# A nanobody against a DUF3617 family protein

The target, a DUF3617 family protein: MFGQLRPGTWGIRERGEDRARRVCLRSERDLVQLRHRGQSCRRIVIEDNASAATIQYSCGGSGYGRTSIRRESPDLVQLRTDGFDGGAPFSFEAEGRRVGDCR

The starting nanobody, numbered sequentially along its chain: QVQLVESVGGLVQPGDSLRLSCAASGPLDNIHSIAWFRQVPGKEREFVSHIDVYGMIAYADSVEGRFTISRDSAKRTVYLQMNTLAPEDTAAYYCAAYAYTYDGGRRGVEVDSWGQGTLVTVSS

This is the structural model for those sequences.
């Protein structure tokens, strides 16, 4: 799945929010670890095919997540992530859309 | 609202083990996860352990390697196995249930309910 995504800057917008967070897509971690950005965490691939991926990741005491990604096009994904971040659980859906090149 | 009942705690010696249970009843179909917290009088409630519907688990650094959380779905019960107990583990232990929320189409998670708490005392 991740090899089917166009490289560049992606806007990630949580469902129900007006703004998108921009991220330079350097690795699958940038779309998977949305609540644990920049952390080196252990990953387990649950599913990964041409159109979908489900990744579990664990960051020790900092928590964990489970992110499901469905690719609609090389520039568009739908994400769902559940987990635990710093003492609080999280669950949300988001849309990722390529918006340009990384700077 | 989900109801949570913790098992009776206890008075134990340093190095002992104790197992707590958290039995859940009521509407469970919207539950995201169950967590254990503890509180020493005069201090804020401290995270201990967490298990979600996918079986993902988290521990506070202070208990990792000594405590184990597990779930028996048939009995609707979450357990906390506490090994190698030390005086600093003395606290009131609470379980909490987190539920999914849907507000204006936005998915989230919030605490649904707390147990009554159970006292664990590790003597010196």
């Amino acid at each position: 799945m991740f090899g089917q995504l166009r490289p560049g800057t992606w806007g990630i917008r949580e469902r129900g929010e007006d703004r998108a967070r921009r991220v330079c897509l350097r690795s699958e971690r940038d779309l998977v670890q949305l609540r644990h950005r920049g952390q080196s965490c252990r990953r387990i691939v649950i599913e990964d095919n041409a159109s979908a991926a489900t990744i579990q990741y664990s960051c020790g005491g900092s928590g964990y997540g489970r992110t499901s990604i469905r690719r609609e096009s090389p520039d568009l994904v739908q994400l769902r992530t559940d987990g635990f971040d710093g003492g609080a659980p999280f669950s949300f859906e988001a849309e990722g859309r390529r918006v340009g090149d990384c700077r | 609202q989900v109801q949570l009942v913790e098992s009776v705690g206890g008075l134990v010696q340093p190095g002992d083990s104790l197992r707590l249970s958290c039995a859940a009843s009521g509407p469970l179909d919207n539950i995201h996860s169950i967590a254990w917290f503890r509180q020493v009088p005069g201090k804020e409630r401290e995270f201990v352990s967490h298990i979600d519907v996918y079986g993902m688990i988290a521990y506070a650094d202070s208990v990792e390697g000594r405590f184990t959380i597990s779930r028996d779905s048939a009995k609707r019960t979450v357990y906390l196995q506490m090994n190698t107990l030390a005086p600093e583990d003395t606290a009131a232990y609470y379980c909490a249930a987190y539920a999914y929320t849907y507000d204006g189409g936005r998915r989230g998670v919030e605490v649904d309910s707390w147990g009554q708490g159970t006292l664990v005392t590790v003597s010196s």

Nothing here is measured in a laboratory; every structure and outcome is a computed prediction.

## Step 1: H32→Y + R106→K

Binder H32, in CDR1, only grazes target D82, G83 and P89 through S91, while R106, in CDR3, lies against target E17 in a salt bridge. The H32→Y + R106→K variant is predicted to bind far more tightly than the starting design, and it becomes the parent sequence.

Y32 packs against target D82 and P89 and hydrogen-bonds to the G83 backbone, and K106 keeps the salt bridge. Binder Y54 and Y100 also gain hydrogen bonds to target D82. The longer ring plausibly fills space that histidine leaves open, although neither substitution is tested alone.

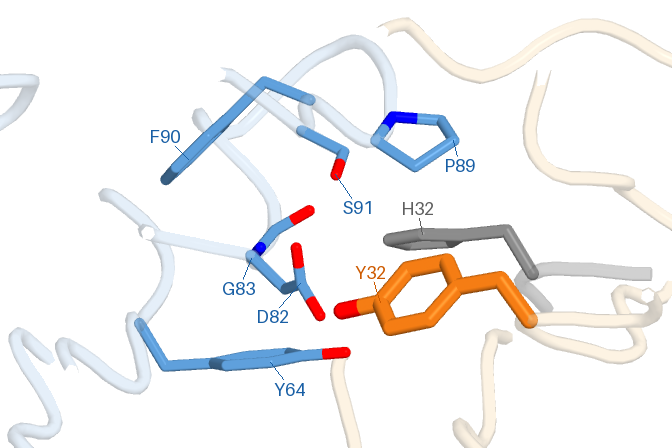
H32→Y near target D82, G83 and P89, with the old side chain gray, the new one orange and target residues blue. Each close-up shows one of several predicted models, with close polar atoms joined by dashes; some don't hold up in repeat predictions, and the text doesn't count them.

## Step 2: Y98→F

Binder Y98, in CDR3, rests on target P89. With Y98→F, predicted affinity is retained at about the same level, and the parent sequence stays.

F98 meets the same proline, which suggests that the ring makes this contact and the hydroxyl adds little.

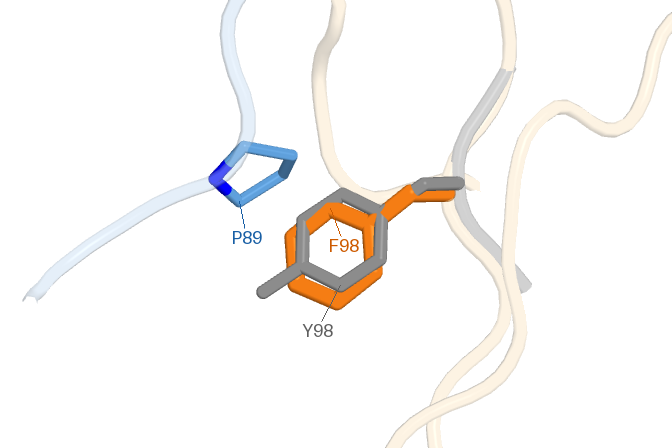
Y98→F beside target P89.

## Step 3: Y54→F + Y100→K + G105→R

Binder Y54, in CDR2, and Y100, in CDR3, both touch and hydrogen-bond to target D82, and they also meet target R66 and S91, respectively. Binder G105 skims target R15. The computed verdict on these substitutions is strongly destabilizing for binding, and they are dropped.

F54 touches only target R66, K100 pairs with target D82, and R105 bonds to the target G16 backbone. Binder R107 shifts its salt bridge from target D82 to E93 and loses its hydrogen bond to S91. The new charge pair apparently cannot replace the tyrosine contacts around D82, but the blame cannot be apportioned.

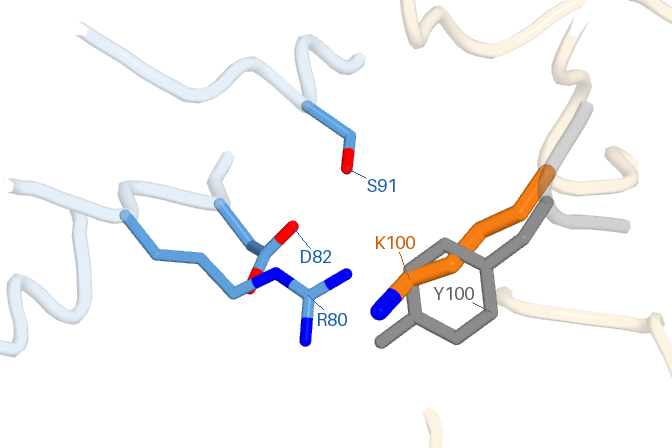
Y100→K with target R80, D82 and S91.

## Step 4: H50→T

Binder H50, in CDR2, hydrogen-bonds to target Y64 and leans on F84. When the binder is modified through H50→T, its predicted affinity rises, and the variant becomes the parent sequence.

T50 gives up the hydrogen bond but still touches target F84. Binder Y32 and S33 now reach that ring too, and framework F47 meets target G87, while binder A58 leaves F84 and Y54 stops packing against target D82. A smaller side chain probably lets its neighbours close around the target's phenylalanine.

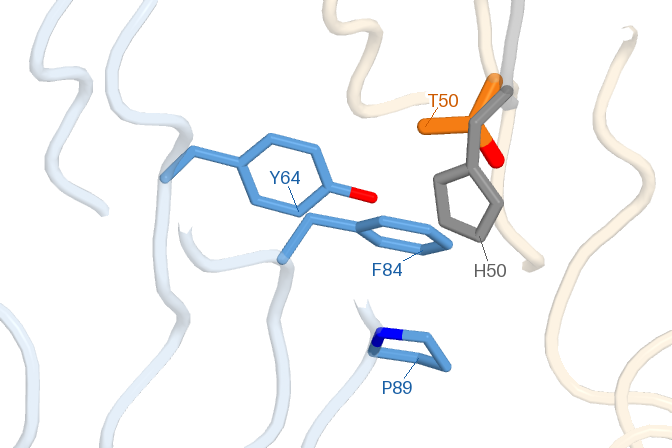
H50→T with target Y64, F84 and P89.

## Step 5: D52→F + Y59→F + R107→T

In the binder's CDR2, D52 touches and hydrogen-bonds to target Y64, and Y59 brushes target G61. In CDR3, R107 lies across target R80 and S91 through E93, with a salt bridge to D82 and a hydrogen bond to S91. Together the substitutions are expected to impair binding severely, and none is kept.

The variant cannot be placed reliably on the target, so its contacts offer no explanation. Losing the polar groups of D52 or R107 is a reasonable suspicion.

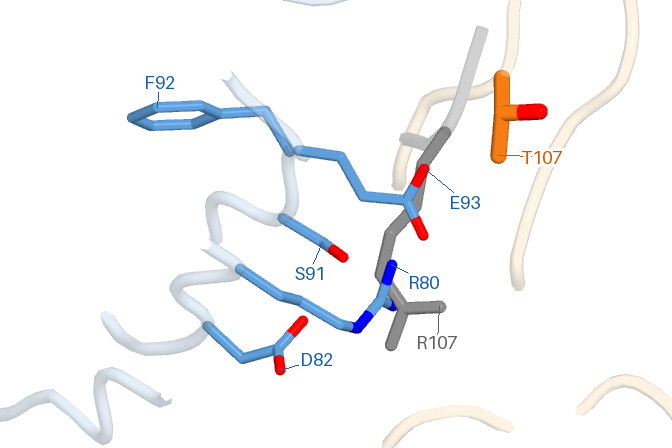
R107→T with target R80, D82, S91, F92 and E93.

## Step 6: Y54→D + Y59→H + V109→F

Binder Y54 lies on target R66 and bonds to D82, binder Y59 is peripheral, and V109, in CDR3, sits against target P89, F90 and S91. This variant is predicted to bind far less tightly than the parent sequence, which stands.

Again no trustworthy arrangement emerges. Aspartate might be repelled by target D82, and phenylalanine might crowd the strand that valine fits, but both ideas are conjecture.

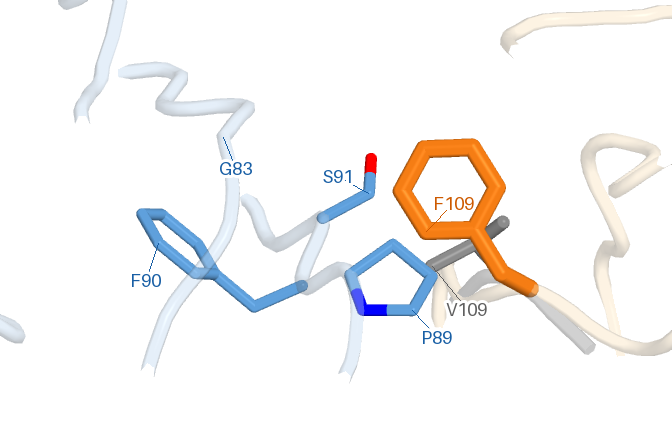
V109→F with target P89, F90 and S91.

## Step 7: Y32→H + M56→L

Binder Y32 contacts target D82 and F84 and bonds to the G83 backbone. M56, in CDR2, lies over target Q56 and Y64. With Y32→H + M56→L, predicted affinity is greatly diminished, and the pair is discarded.

H32 exchanges the tyrosine's contacts for a hydrogen bond to the target F90 backbone, and binder Y100 loses its bond to target D82. L56 keeps methionine's partners. The visible damage points to position 32, although leucine may contribute.

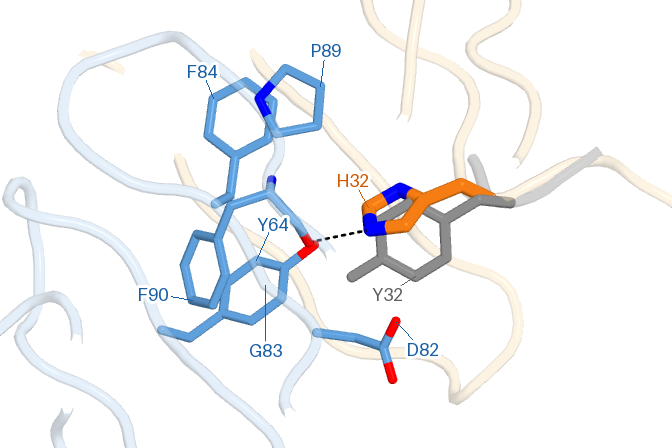
Y32→H with target D82, G83, F84 and F90.

## Step 8: Y54→M

Binder Y54 sets its ring against target R66 and hydrogen-bonds to D82. The modelled verdict on Y54→M is sharply destabilizing for binding, so tyrosine stays.

M54 still reaches target R66, but neither it nor binder Y100 bonds to target D82. A flexible chain may be a poor replacement for a flat ring, which can lie along an arginine and steady neighbouring contacts.

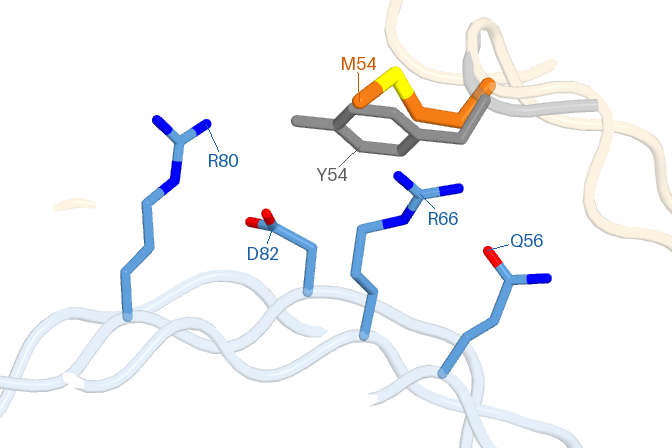
Y54→M with target Q56, R66, R80 and D82.

## Step 9: T50→H + M56→L

Binder T50 touches target F84, and binder M56 covers target Q56 and Y64. Through T50→H + M56→L, the binder's expected affinity falls, and the parent sequence is unchanged.

H50 recovers its hydrogen bond to target Y64, but binder Y32 and S33 come off target F84, and binder F47 comes off target G87. L56 keeps the same partners. This reversal of step 4 could account for the decline without any effect from leucine.

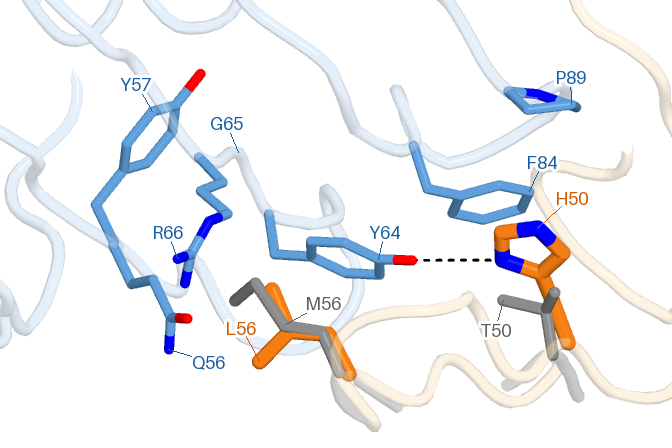
T50→H + M56→L with target Q56, Y64 and F84.

## Step 10: I57→T

Binder I57, in CDR2, makes only glancing contact with target Y64. I57→T is expected to make no real difference to binding and is not carried forward.

T57 is just as marginal, so the position seems to contribute little whether its side chain is nonpolar or polar.

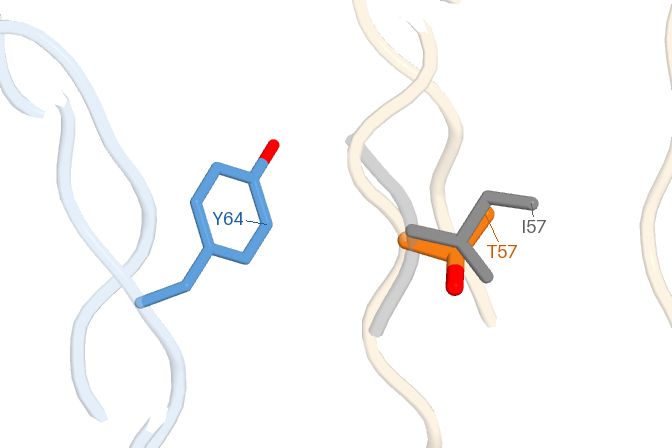
I57→T near target Y64.

## Step 11: Y54→T + Y98→F

Binder Y54 engages target R66 and D82, and binder Y98 now rests on target F84 as well as P89. The Y54→T + Y98→F variant is predicted to bind less tightly than the parent sequence and is set aside.

T54 touches target R66 without bonding to D82, F98 keeps its partners, and binder V109 slips off target F90. Since Y98→F alone is neutral in step 2, the missing ring at position 54 is the likelier cause.

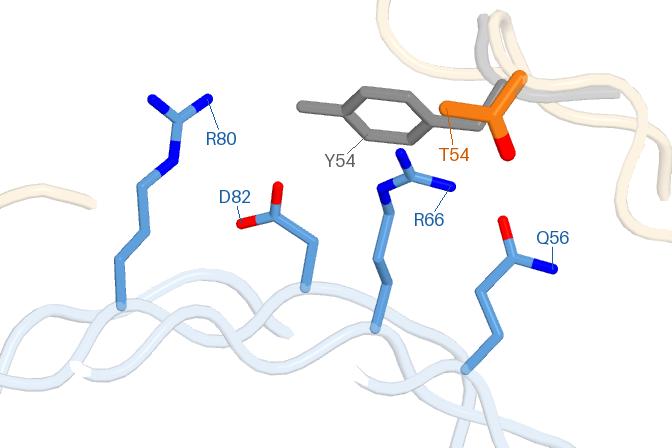
Y54→T with target R66 and D82.

## Step 12: Y54→F + A58→G + Y98→F

Binder Y54 meets target R66 and D82, A58 in CDR2 touches target Y64, and binder Y98 lies on target F84 and P89. With these substitutions, predicted affinity is improved, and the variant becomes the parent sequence.

F54 packs against both target R66 and D82, so the hydroxyl's hydrogen bond appears dispensable here. G58 scarcely reaches target Y64, binder T50 gains contact with that ring, and F98 keeps its partners. Binder R107 trades its bonds to target D82 and S91 for a salt bridge to E93, and binder V109 leaves target F90. Trimming side chains may allow a closer fit, though no single substitution can claim the gain.

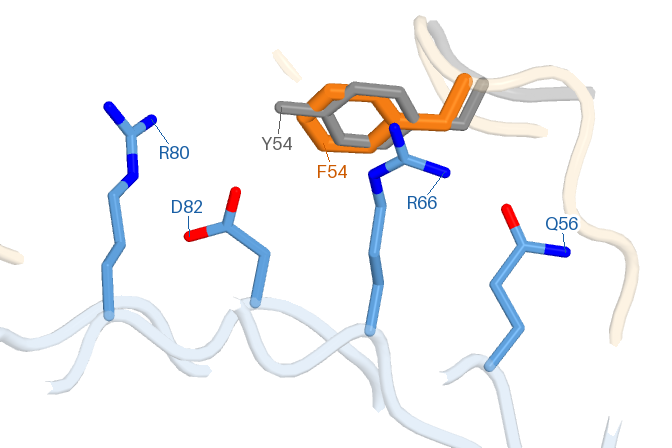
Y54→F with target R66 and D82.

## Step 13: D52→M + F98→Y

Binder D52 touches and hydrogen-bonds to target Y64, while binder F98 covers target F84 and P89. The computed verdict on D52→M + F98→Y is heavily destabilizing for binding, and neither is adopted.

M52 leaves target Y64 for G83 and F84, whereas Y98 keeps the same partners. Binder Y100 loses its bond to target D82, and binder R107 regains bonds to target D82 and S91 but sheds packing. Given the tolerance at position 98 in step 2, losing the aspartate, a good acceptor for a tyrosine hydroxyl, is probably the main cost.

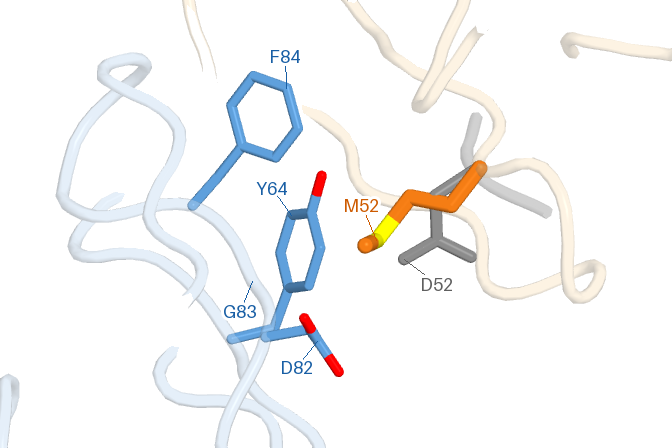
D52→M with target Y64, G83 and F84.

## Step 14: Y32→F + Y59→F

Binder Y32 now nestles among target D82, G83, F84 and P89, hydrogen-bonding to Y64 and the G83 backbone. Binder Y59 grazes target G60 and G61. When the binder is modified through Y32→F + Y59→F, its predicted affinity holds roughly steady, and the parent sequence remains.

F32 keeps the packing without the hydrogen bonds, and F59 stays peripheral. The value of position 32 therefore seems to lie mostly in the fit of its ring.

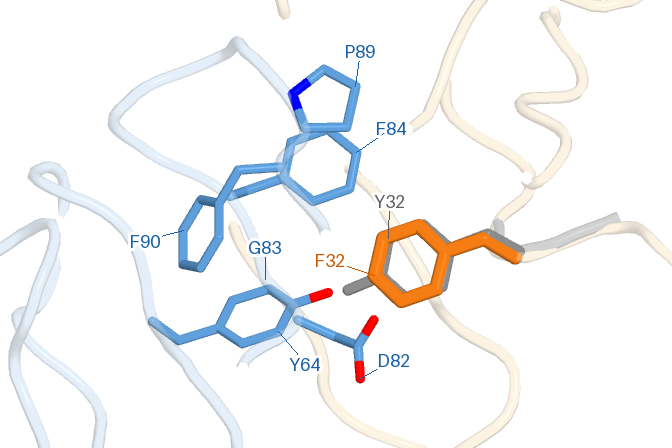
Y32→F with target Y64, D82, G83, F84 and P89.

## Step 15: Y32→W + M56→F

Binder Y32 occupies the same niche, and binder M56 now stretches across target Q56, Y64, G65 and R66. Y32→W + M56→F is expected to impair binding greatly and is not retained.

W32 loses target P89 and the hydrogen bonds, and F56 loses target G65. Binder S33 and F54 also part from target F84 and D82, respectively. Either larger side chain could be holding the surfaces apart.

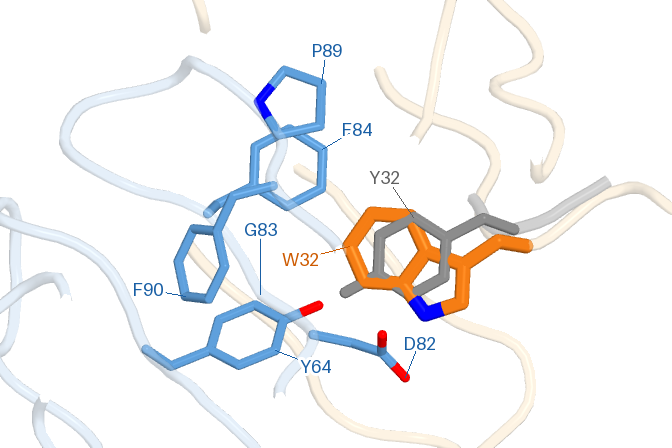
Y32→W with target Y64, D82, G83, F84 and P89.

## Step 16: T50→H + M56→L

In the present parent sequence, binder T50 touches both target Y64 and F84, and binder M56 spans target Q56 and Y64 through R66. The T50→H + M56→L variant is predicted to bind far less tightly, and it is dropped.

H50 adds a hydrogen bond to target Y64, but L56 misses target G65 and R66, and binder R107 loses its salt bridge to target E93. The penalty exceeds that in step 9, perhaps because methionine now makes contacts beyond the reach of a shorter, branched chain.

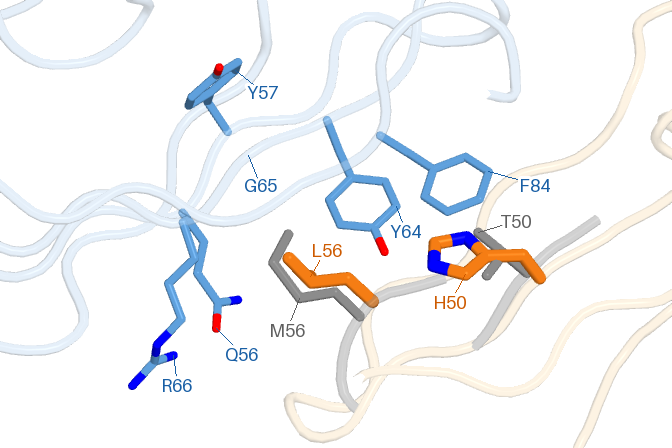
T50→H + M56→L with target Q56, Y64, G65, R66 and F84.

## Step 17: Y32→K + F54→H

Binder Y32 sits among target Y64, D82 through F84 and P89, while binder F54 lies on target R66 and D82. The modelled verdict on Y32→K + F54→H is strongly destabilizing for binding, so the parent sequence stands.

K32 holds only target G83, and H54 only target R66. Although some polar contacts form elsewhere, binder Y100 and K106 lose their bonds to target D82 and E17, respectively. These more polar side chains seem unable to reproduce the packing of six-membered rings, though their effects are not separated.

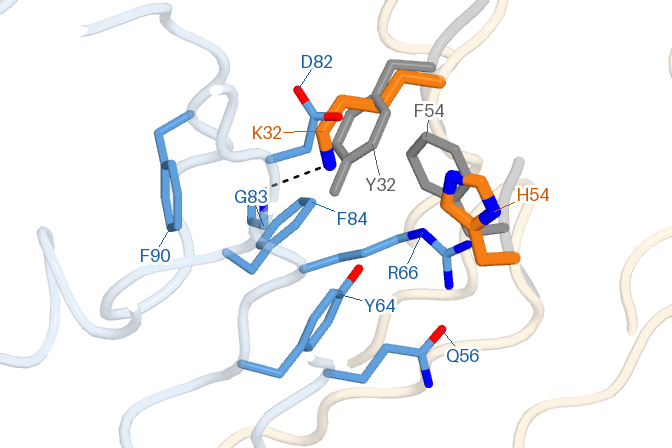
Y32→K + F54→H with target R66, D82, G83 and F84.

## Step 18: T50→H + F54→Y + M56→L

Binder T50 contacts target Y64 and F84, binder F54 contacts target R66 and D82, and binder M56 covers target Q56 and Y64 through R66. With these substitutions, predicted affinity is greatly diminished, and none is kept.

H50 and Y54 hydrogen-bond to target Y64 and D82, respectively, yet L56 again misses target G65 and R66, and binder Y32 loses target P89. The result resembles step 16, suggesting that the restored hydroxyl cannot offset poorer packing.

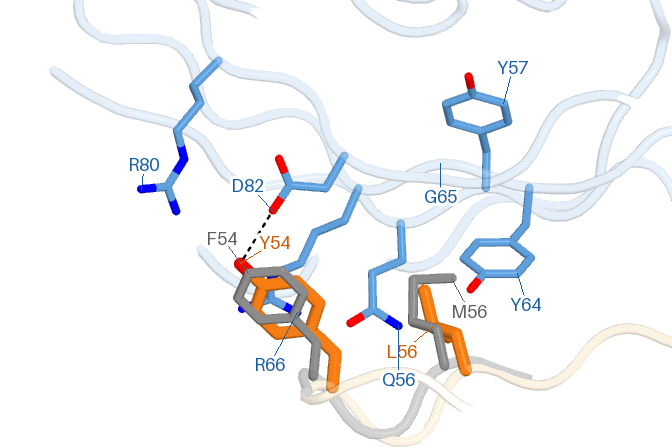
F54→Y + M56→L with target Q56, Y64, G65, R66 and D82.

## What the predictions favor

The best design is the variant from step 12, which is predicted to bind far better than the start through a confidently modelled interface. It carries H32→Y + H50→T + Y54→F + A58→G + Y98→F + R106→K.

Its sequence: QVQLVESVGGLVQPGDSLRLSCAASGPLDNIYSIAWFRQVPGKEREFVSTIDVFGMIGYADSVEGRFTISRDSAKRTVYLQMNTLAPEDTAAYYCAAFAYTYDGGKRGVEVDSWGQGTLVTVSS

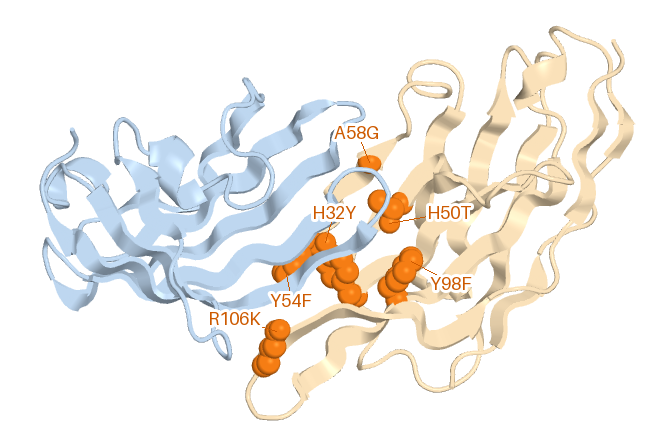
The final complex, with the target pale blue, the binder pale orange and side chains that differ from the start as orange spheres.

The predictions favor a binder that packs closely over the target's strands around Y64, D82, F84 and P89. Binder positions 32, 54 and 98 suit tyrosine or phenylalanine, with the ring apparently mattering more than the hydroxyl. Position 50 prefers compact threonine to histidine. On evidence from combined substitutions, position 52 favors aspartate to bond with target Y64, and position 56 favors methionine to extend along the target strand.

The best design also sets binder Y100 against target D82, binder K106 and R107 against target E17 and E93, and binder V109 against target P89 and S91, although none of these is tested alone. Binder positions 57 and 59 tolerate the mild changes to threonine and phenylalanine, respectively.

The predictions disfavor removing the ring at binder position 54 and, less certainly, placing histidine, lysine or tryptophan at 32, or leucine or phenylalanine at 56. In these models, an added hydrogen bond or salt bridge seldom repays the loss of a snug fit.